The target is a DUF433 domain-containing protein from Halobacteriales.

Target sequence: MAEIVSTPEVLGGKPRIEGRRIGVHQVVSLVVDGNLMPEEMAVRYDLELADIHRAITYYYDNPEEIRAVQKRRQENIENADPIRPEDLGIEPRDTADPKPRSDD

Starting nanobody, numbered sequentially along the chain: QVQLQESGGGLVQAGGSLRLSCAASGSISSKYDMGWYRQAPGKQRELLASIKSSGRLLYADSVKDRFTISRDNAKNTVYLQINSLKPEDTAVYYCNSWRIKDDEIIEDYWGQGTQVTVSS

The two are predicted to dock like this:
Amino acid sequence: MAEIVSTPEVLGGKPRIEGRRIGVHQVVSLVVDGNLMPEEMAVRYDLELADIHRAITYYYDNPEEIRAVQKRRQENIENADPIRPEDLGIEPRDTADPKPRSDD
Amino acid sequence: QVQLQESGGGLVQAGGSLRLSCAASGSISSKYDMGWYRQAPGKQRELLASIKSSGRLLYADSVKDRFTISRDNAKNTVYLQINSLKPEDTAVYYCNSWRIKDDEIIEDYWGQGTQVTVSS
């Protein structure tokens, strides 16, 4: 029977389904916040339906913890955006250099 | 990018059968999980059957005695045989292909659907 566990080595210690790399925050994002039916998630991710509901129950018992995990994950994605060459005044060569095809 | 195209739908009398096909434009061999869904107007999308990359077959209880999913990897095609059709089976049928790695869906493709209409 899978439990909800936290271990530092997996998902940075975020609450997850035991034996998997599926965090409670991911179940919440897909099923509670999104439109994925629990039965559909079970098929797509090879999960037991009971484990999905256990993750949702954990969320209802610990909503601020899970919402904080979601917020940190979103901030990390946004902070990974690279500096674009246009922001430095550099024109990309593949868009600004109309090399004639007859050069070939 | 994989594109999926369903075919084989149409109008059929109750008690009849159809074979739906889902052809892929790219390689979807044994690396991908495949599934069939349907949705009737005003109803929730319903998962009907899946065939996992491992070969494992899964069916919704509502259809397990009448529907059969299969895969032909050489043709990049997944089939759904739908037998003993009833008017309540009338819906648009969709195929779905996805790939999972480290418990994350990294590719997820849907077809445009094929209409199945069952008359009484």
């Amino acid at each position: 029977m899978a439990e909800i566990v936290s271990t530092p080595e997996v998902l940075g210690g975020k609450p997850r389904i035991e034996g998997r790399r599926i965090g409670v925050h991911q179940v919440v994002s897909l099923v509670v916040d999104g439109n994925l039916m629990p039965e559909e998630m079970a098929v797509r991710y090879d999960l037991e339906l009971a484990d999905i509901h256990r993750a949702i129950t954990y969320y209802y018992d610990n909503p601020e913890e899970i919402r904080a995990v979601q917020k940190r994950r979103q901030e990390n994605i946004e902070n990974a955006d690279p500096i674009r060459p246009e922001d430095l005044g550099i024109e990309p060569r593949d868009t600004a250099d109309p090399k004639p095809r007859s050069d070939d | 990018q994989v594109q999926l195209q369903e075919s084989g739908g149409g109008l059929v009398q109750a008690g009849g059968s159809l074979r739906l096909s889902c052809a892929a434009s790219g390689s979807i061999s044994s690396k991908y999980d495949m599934g069939w869904y349907r949705q009737a107007p005003g109803k929730q999308r319903e998962l009907l059957a899946s065939i996992k990359s491992s070969g494992r077959l899964l069916y919704a209880d509502s259809v397990k005695d009448r529907f059969t999913i299969s895969r032909d990897n050489a043709k990049n095609t997944v089939y759904l045989q739908i037998n003993s059709l009833k008017p309540e089976d009338t819906a648009v049928y969709y195929c779905n292909s996805w790939r999972i790695k480290d418990d994350e869906i990294i590719e997820d493709y849907w077809g445009q659907g094929t209409q199945v209409t069952v008359s009484s």

All structures and binding outcomes here are computational predictions, not measurements.

The first design changes glutamate 104 to arginine in the binder's CDR3, and this is predicted to strengthen binding. The glutamate has no consistent partner, whereas the arginine hydrogen-bonds to the backbone of target Arg21 in a shifted pose. Arginine can donate a hydrogen bond to a backbone carbonyl, which a charged glutamate cannot, and that may be part of the gain. This design becomes the baseline, the best so far, on which further edits are made.

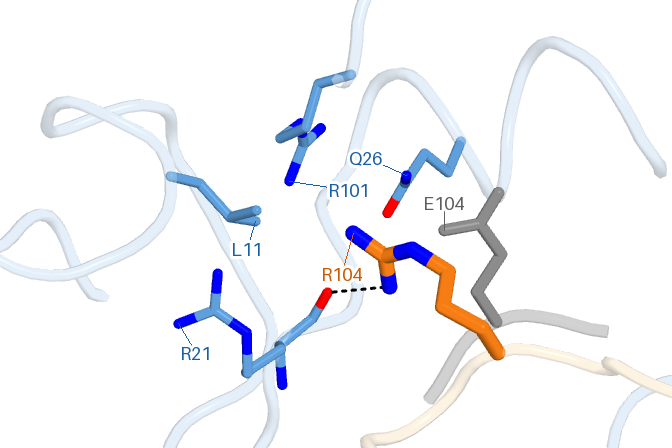
Glutamate 104 to arginine, with the old side chain gray, the new one orange, and target residues Leu11, Arg21, Gln26 and Arg101 blue. Only one of the repeated predictions is pictured each time, with dashes for its possible hydrogen bonds; only those that persist from model to model count as bonds in the text.

Two CDR2 edits come together next, serine 50 to tyrosine and lysine 52 to tyrosine, and the pair is expected to hurt badly. In the baseline, Ser50 grazes target Val43, while Lys52 hydrogen-bonds to that valine's backbone and lies against target Asp46. With the tyrosines, no reliable pose emerges. Two rings may be too bulky here, and the positive charge beside Asp46 is gone, but the edits cannot be judged separately. Neither is kept.

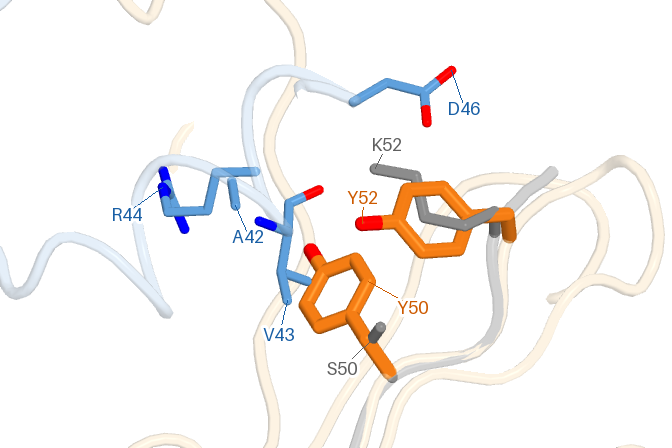
Serine 50 and lysine 52 to tyrosine, laid onto the earlier pose, with target Ala42, Val43, Arg44 and Asp46.

With leucine 58 to isoleucine, also in CDR2, the nanobody is more likely to bind, by the model. Both side chains rest against target Val43, so the contacts alone do not explain the difference, although the pose moves. Isoleucine is just as hydrophobic but branches at the beta carbon, which might fit the valine better or steady the binder's strand. Ile58 joins Arg104 in the baseline.

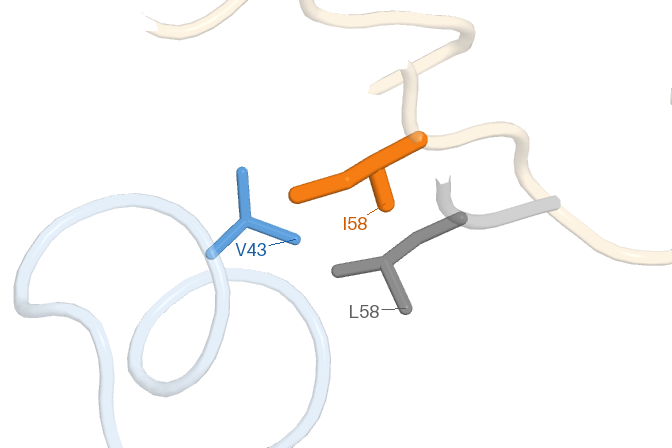
Leucine 58 to isoleucine, beside target Val43.

In CDR3, isoleucine 106 to leucine is predicted to diminish binding. Neither residue makes lasting contact with the target, so the interface offers no explanation. The effect may be indirect, through the shape of the loop, since the neighboring Ile105 does touch the target. Ile106 stays.

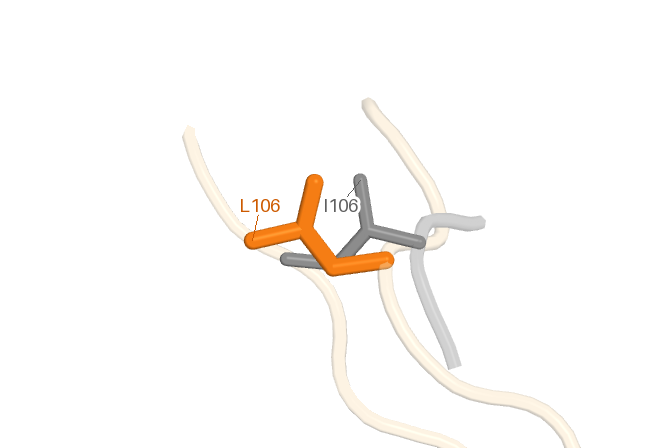
Isoleucine 106 to leucine, with the old binder laid onto the new pose and no target residue near enough to draw.

Changing CDR3 aspartate 103 to threonine is predicted to weaken binding severely. The aspartate nestles against target Arg20, Arg21 and Ile22, forming a salt bridge with Arg20 and a hydrogen bond to the Arg21 backbone. In a shifted pose, the threonine instead contacts and hydrogen-bonds to target Gln26, while its backbone bonds to target Tyr45.

Elsewhere, binder Trp98 loses its hydrogen bond to the backbone of target Arg44, binder Lys52 gains one, and binder Ile100 comes to rest against that arginine. These new contacts apparently cannot replace a carboxylate seated in a basic patch, and the baseline keeps Asp103.

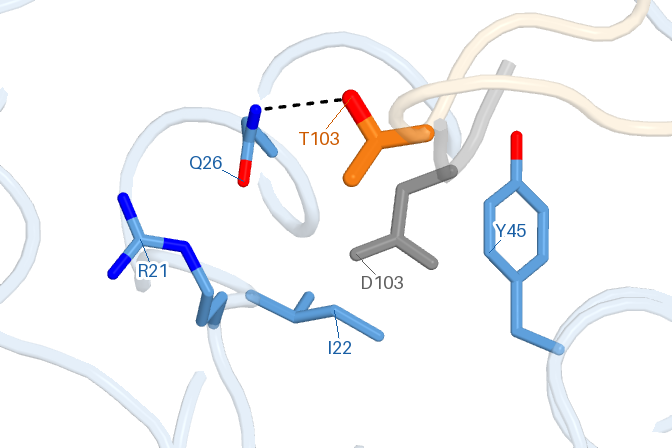
Aspartate 103 to threonine, with the old binder laid onto the new pose, near target Arg21, Ile22, Gln26 and Tyr45.

Next door, arginine 104 to tyrosine is expected to hurt. In the current baseline the arginine only brushes target Glu86, so its earlier bond to Arg21 is not a constant feature. The tyrosine makes equally glancing contact with target Leu11 and Gln26. Such light contacts explain little, though a preference for positive charge would fit arginine outdoing both glutamate and tyrosine. Arg104 is retained.

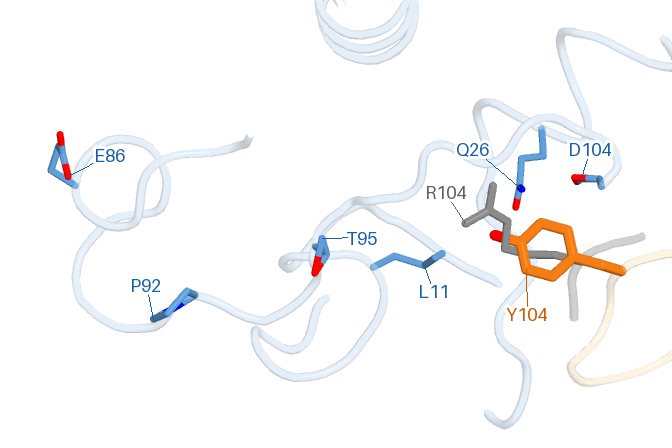
Arginine 104 to tyrosine, among target residues including Leu11, Gln26 and Glu86.

A design with aspartate 108 to tryptophan, toward the end of CDR3, is far less likely to bind, by the model. The aspartate forms a salt bridge with target Arg44, and with tryptophan the complex has no dependable pose. An indole can stack against arginine in principle, but here it seems a poor substitute for a compact negative charge. The edit is dropped.

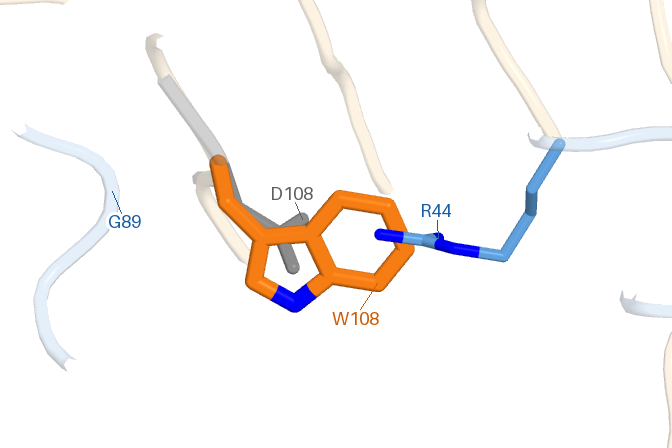
Aspartate 108 to tryptophan, laid onto the earlier pose, with target Arg44 and Gly89.

Back in CDR2, isoleucine 58 to valine leaves predicted binding about the same. Valine is one carbon shorter and only just reaches target Val43, where isoleucine sits snugly against it. It is still hydrophobic and beta-branched, which suggests that these properties matter more than the extra reach. With nothing gained, the baseline keeps Ile58.

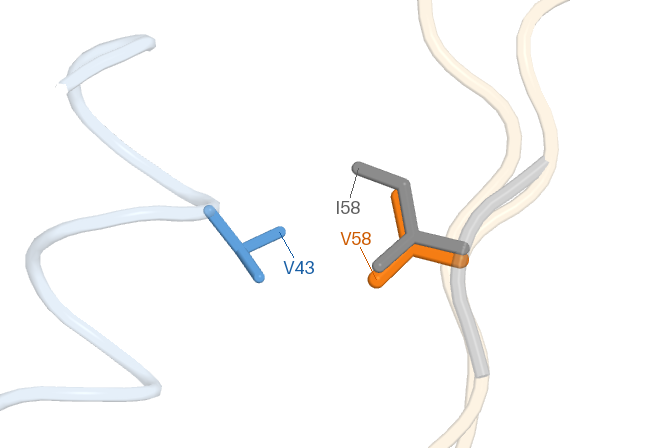
Isoleucine 58 to valine, beside target Val43.

Pairing glutamate 107 to tyrosine with aspartate 108 to arginine in CDR3 is predicted to diminish binding sharply. Glu107 has no regular target contact, Asp108 holds the salt bridge to target Arg44, and the edited nanobody finds no convincing pose. Putting a positive charge opposite that arginine is the likelier cause, consistent with the tryptophan result, but the tyrosine may contribute. Both edits are discarded.

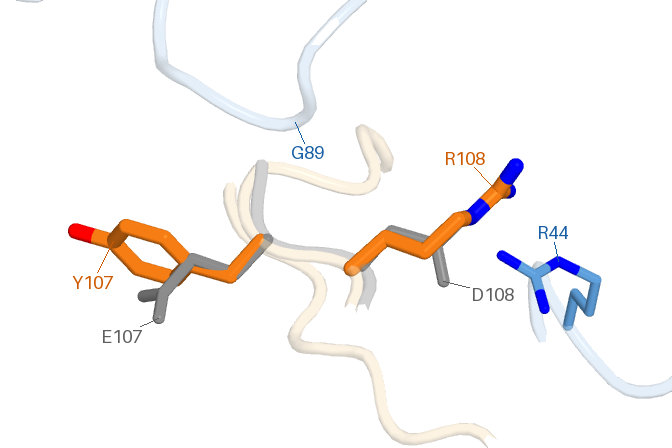
Glutamate 107 to tyrosine and aspartate 108 to arginine, laid onto the earlier pose, with target Arg44 and Gly89.

Isoleucine 58 to threonine is predicted to weaken binding. Threonine still lies against target Val43, but the pose shifts, and the binder's framework Arg45 picks up a salt bridge with target Asp97. Threonine is roughly valine with a hydroxyl replacing one methyl, so the likely cost is a polar group at a nonpolar contact, which the new salt bridge does not appear to repay. The baseline is unchanged.

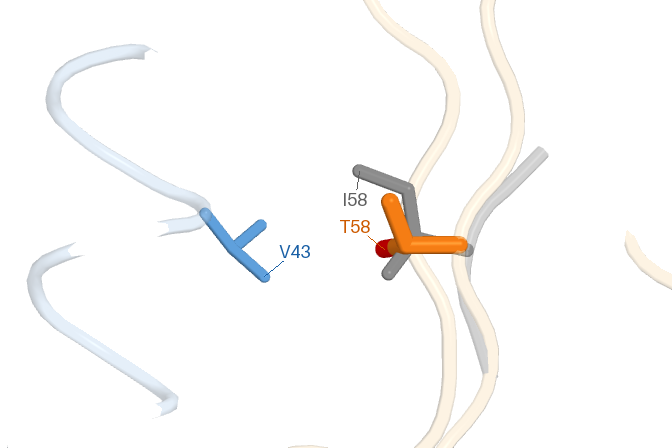
Isoleucine 58 to threonine, beside target Val43.

At the same position, isoleucine 58 to alanine is expected to hurt a great deal. The lone methyl scarcely reaches target Val43, and the pose moves. Valine's contact is light too, yet it is tolerated, so alanine probably suffers from losing both hydrophobic bulk and the beta branch. Ile58 remains.

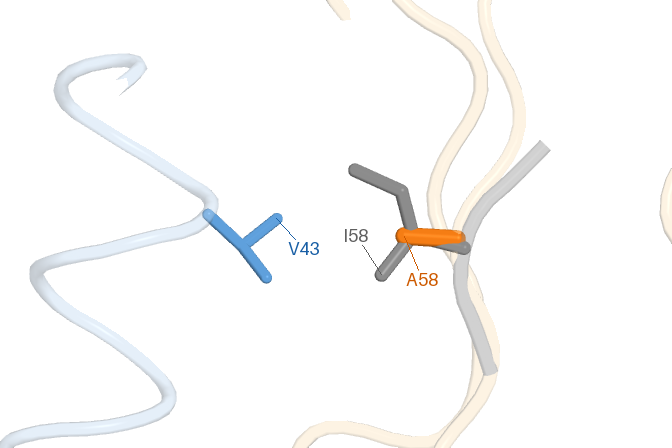
Isoleucine 58 to alanine, beside target Val43.

For isoleucine 106 to threonine in CDR3, the model sees essentially no change in binding. Again neither side chain has a stable target contact. Threonine shares isoleucine's beta branch and leucine does not, so loop geometry may count for more than hydrophobicity here, though that is only an inference. The edit is not adopted.

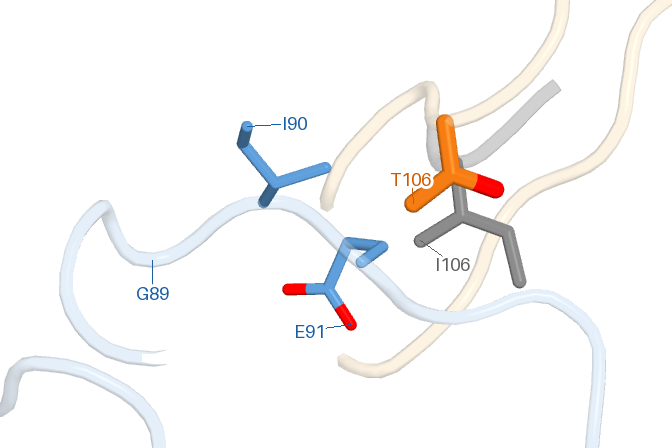
Isoleucine 106 to threonine, with target Gly89, Ile90 and Glu91.

Two CDR3 edits, isoleucine 100 to leucine and glutamate 107 to aspartate, are together predicted to boost binding. Ile100 leans on target Tyr45, and in a shifted pose Leu100 covers both Tyr45 and target Asp46. Position 107 stays acidic and has no persistent target contact before or after. The leucine's wider footprint is a plausible explanation, but the shorter acid could also affect the loop, and neither edit is tested alone. Both enter the baseline.

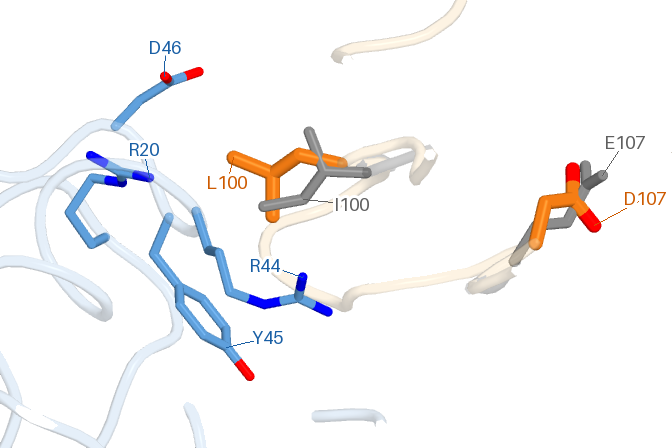
Isoleucine 100 to leucine and glutamate 107 to aspartate, with the old binder laid onto the new pose, near target Arg20, Arg44, Tyr45 and Asp46.

Taking CDR3 isoleucine 105 to serine makes the nanobody much less likely to bind, by the model. The isoleucine lies across target Arg44 and Tyr45, where it can meet the arginine's aliphatic stem and the aromatic ring. Serine holds no target contact, and the binder adopts a different pose. A small polar residue apparently cannot anchor this stretch of the loop, so Ile105 stays.

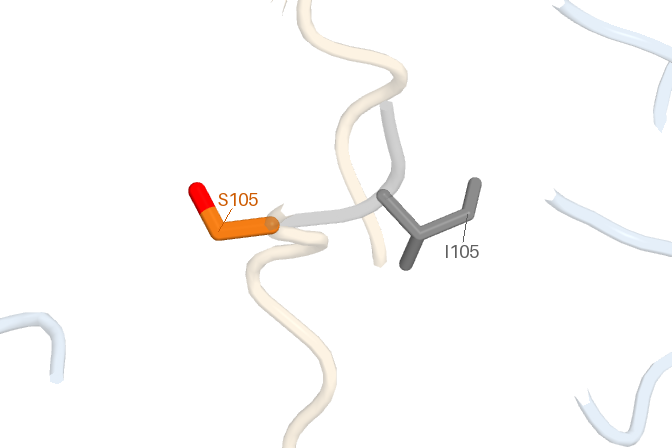
Isoleucine 105 to serine, with the old binder laid onto the new pose and no target residue within drawing range.

Aspartate 103 to asparagine is expected to hurt. The amide still sits against target Arg21 and Ile22, but the salt bridge to target Arg20 becomes a hydrogen bond, and the bond to the Arg21 backbone disappears. The pose shifts, and binder Trp98 again loses its bond to the target Arg44 backbone. Asparagine keeps the shape without the charge, so this milder loss, set beside threonine's, suggests that both matter. Asp103 is kept.

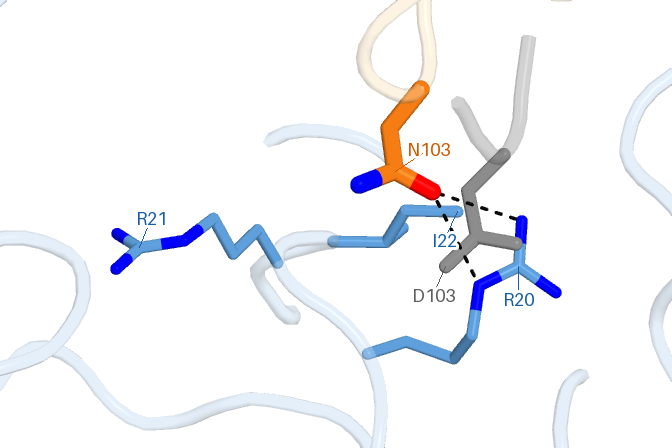
Aspartate 103 to asparagine, with target Arg20, Arg21 and Ile22.

With isoleucine 105 to glutamine, predicted binding weakens greatly. Glutamine hydrogen-bonds to target Arg44 but gives up the packing against Arg44 and Tyr45. As the pose shifts, binder Leu100 loses its packing with target Asp46, and binder Asp103 its packing with target Arg20. Both a short and a long polar residue fare poorly here, which points to a need for nonpolar bulk. The edit is left out.

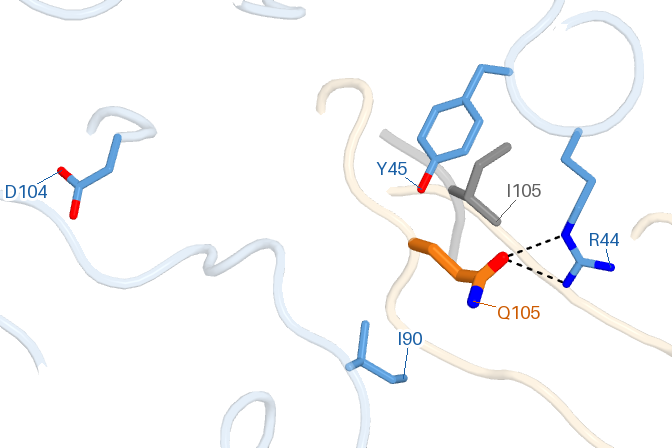
Isoleucine 105 to glutamine, with target Arg44, Tyr45, Ile90 and Asp104.

The best design overall carries four edits: leucine 58 to isoleucine, isoleucine 100 to leucine, glutamate 104 to arginine and glutamate 107 to aspartate. It is predicted to bind far more strongly than the starting nanobody, and its interface is modelled with confidence.

Its sequence is: QVQLQESGGGLVQAGGSLRLSCAASGSISSKYDMGWYRQAPGKQRELLASIKSSGRLIYADSVKDRFTISRDNAKNTVYLQINSLKPEDTAVYYCNSWRLKDDRIIDDYWGQGTQVTVSS

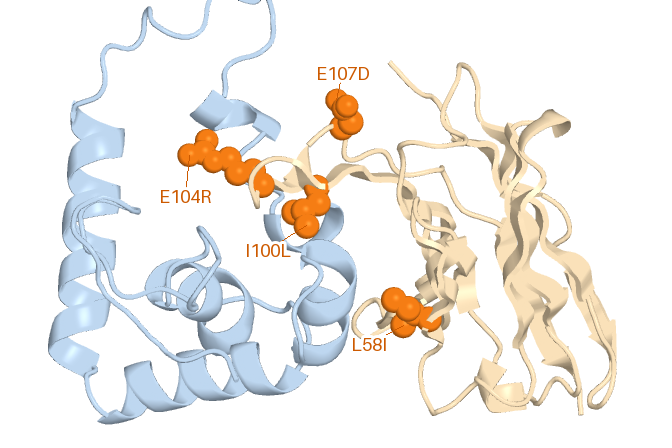
The whole final complex, with the target pale blue, the binder pale orange and the side chains that differ from the start as orange spheres.

The predictions favor a binder that grips the target from Val43 to Asp46 and reaches with CDR3 to the patch formed by Arg20, Arg21 and Ile22. Two binder aspartates appear central, Asp103 paired with target Arg20 and Asp108 with target Arg44. Between them, binder position 105 wants a hydrophobic side chain such as isoleucine against target Arg44 and Tyr45. Binder position 58, facing target Val43, prefers a beta-branched hydrophobe, isoleucine or valine.

Leucine at binder position 100, over target Tyr45 and Asp46, is favored in combination with Asp107. With less structural explanation, arginine does best of the residues tried at binder position 104, and isoleucine or threonine suits position 106.

Other binder residues support the modelled interface without having been tested individually. Lys52 pairs with target Asp46 and bonds to the Val43 backbone, Asn96 and Trp98 hydrogen-bond to target Arg44, and framework Tyr37 and Leu47 rest against target Glu40.

The predictions argue against giving up the charge at binder positions 103 or 108, putting polar residues at 105, using a polar or very small residue at 58, and placing tyrosines at both 50 and 52. A new hydrogen bond or salt bridge is not enough reason to keep an edit, since several designs gain one and are still predicted to bind more weakly.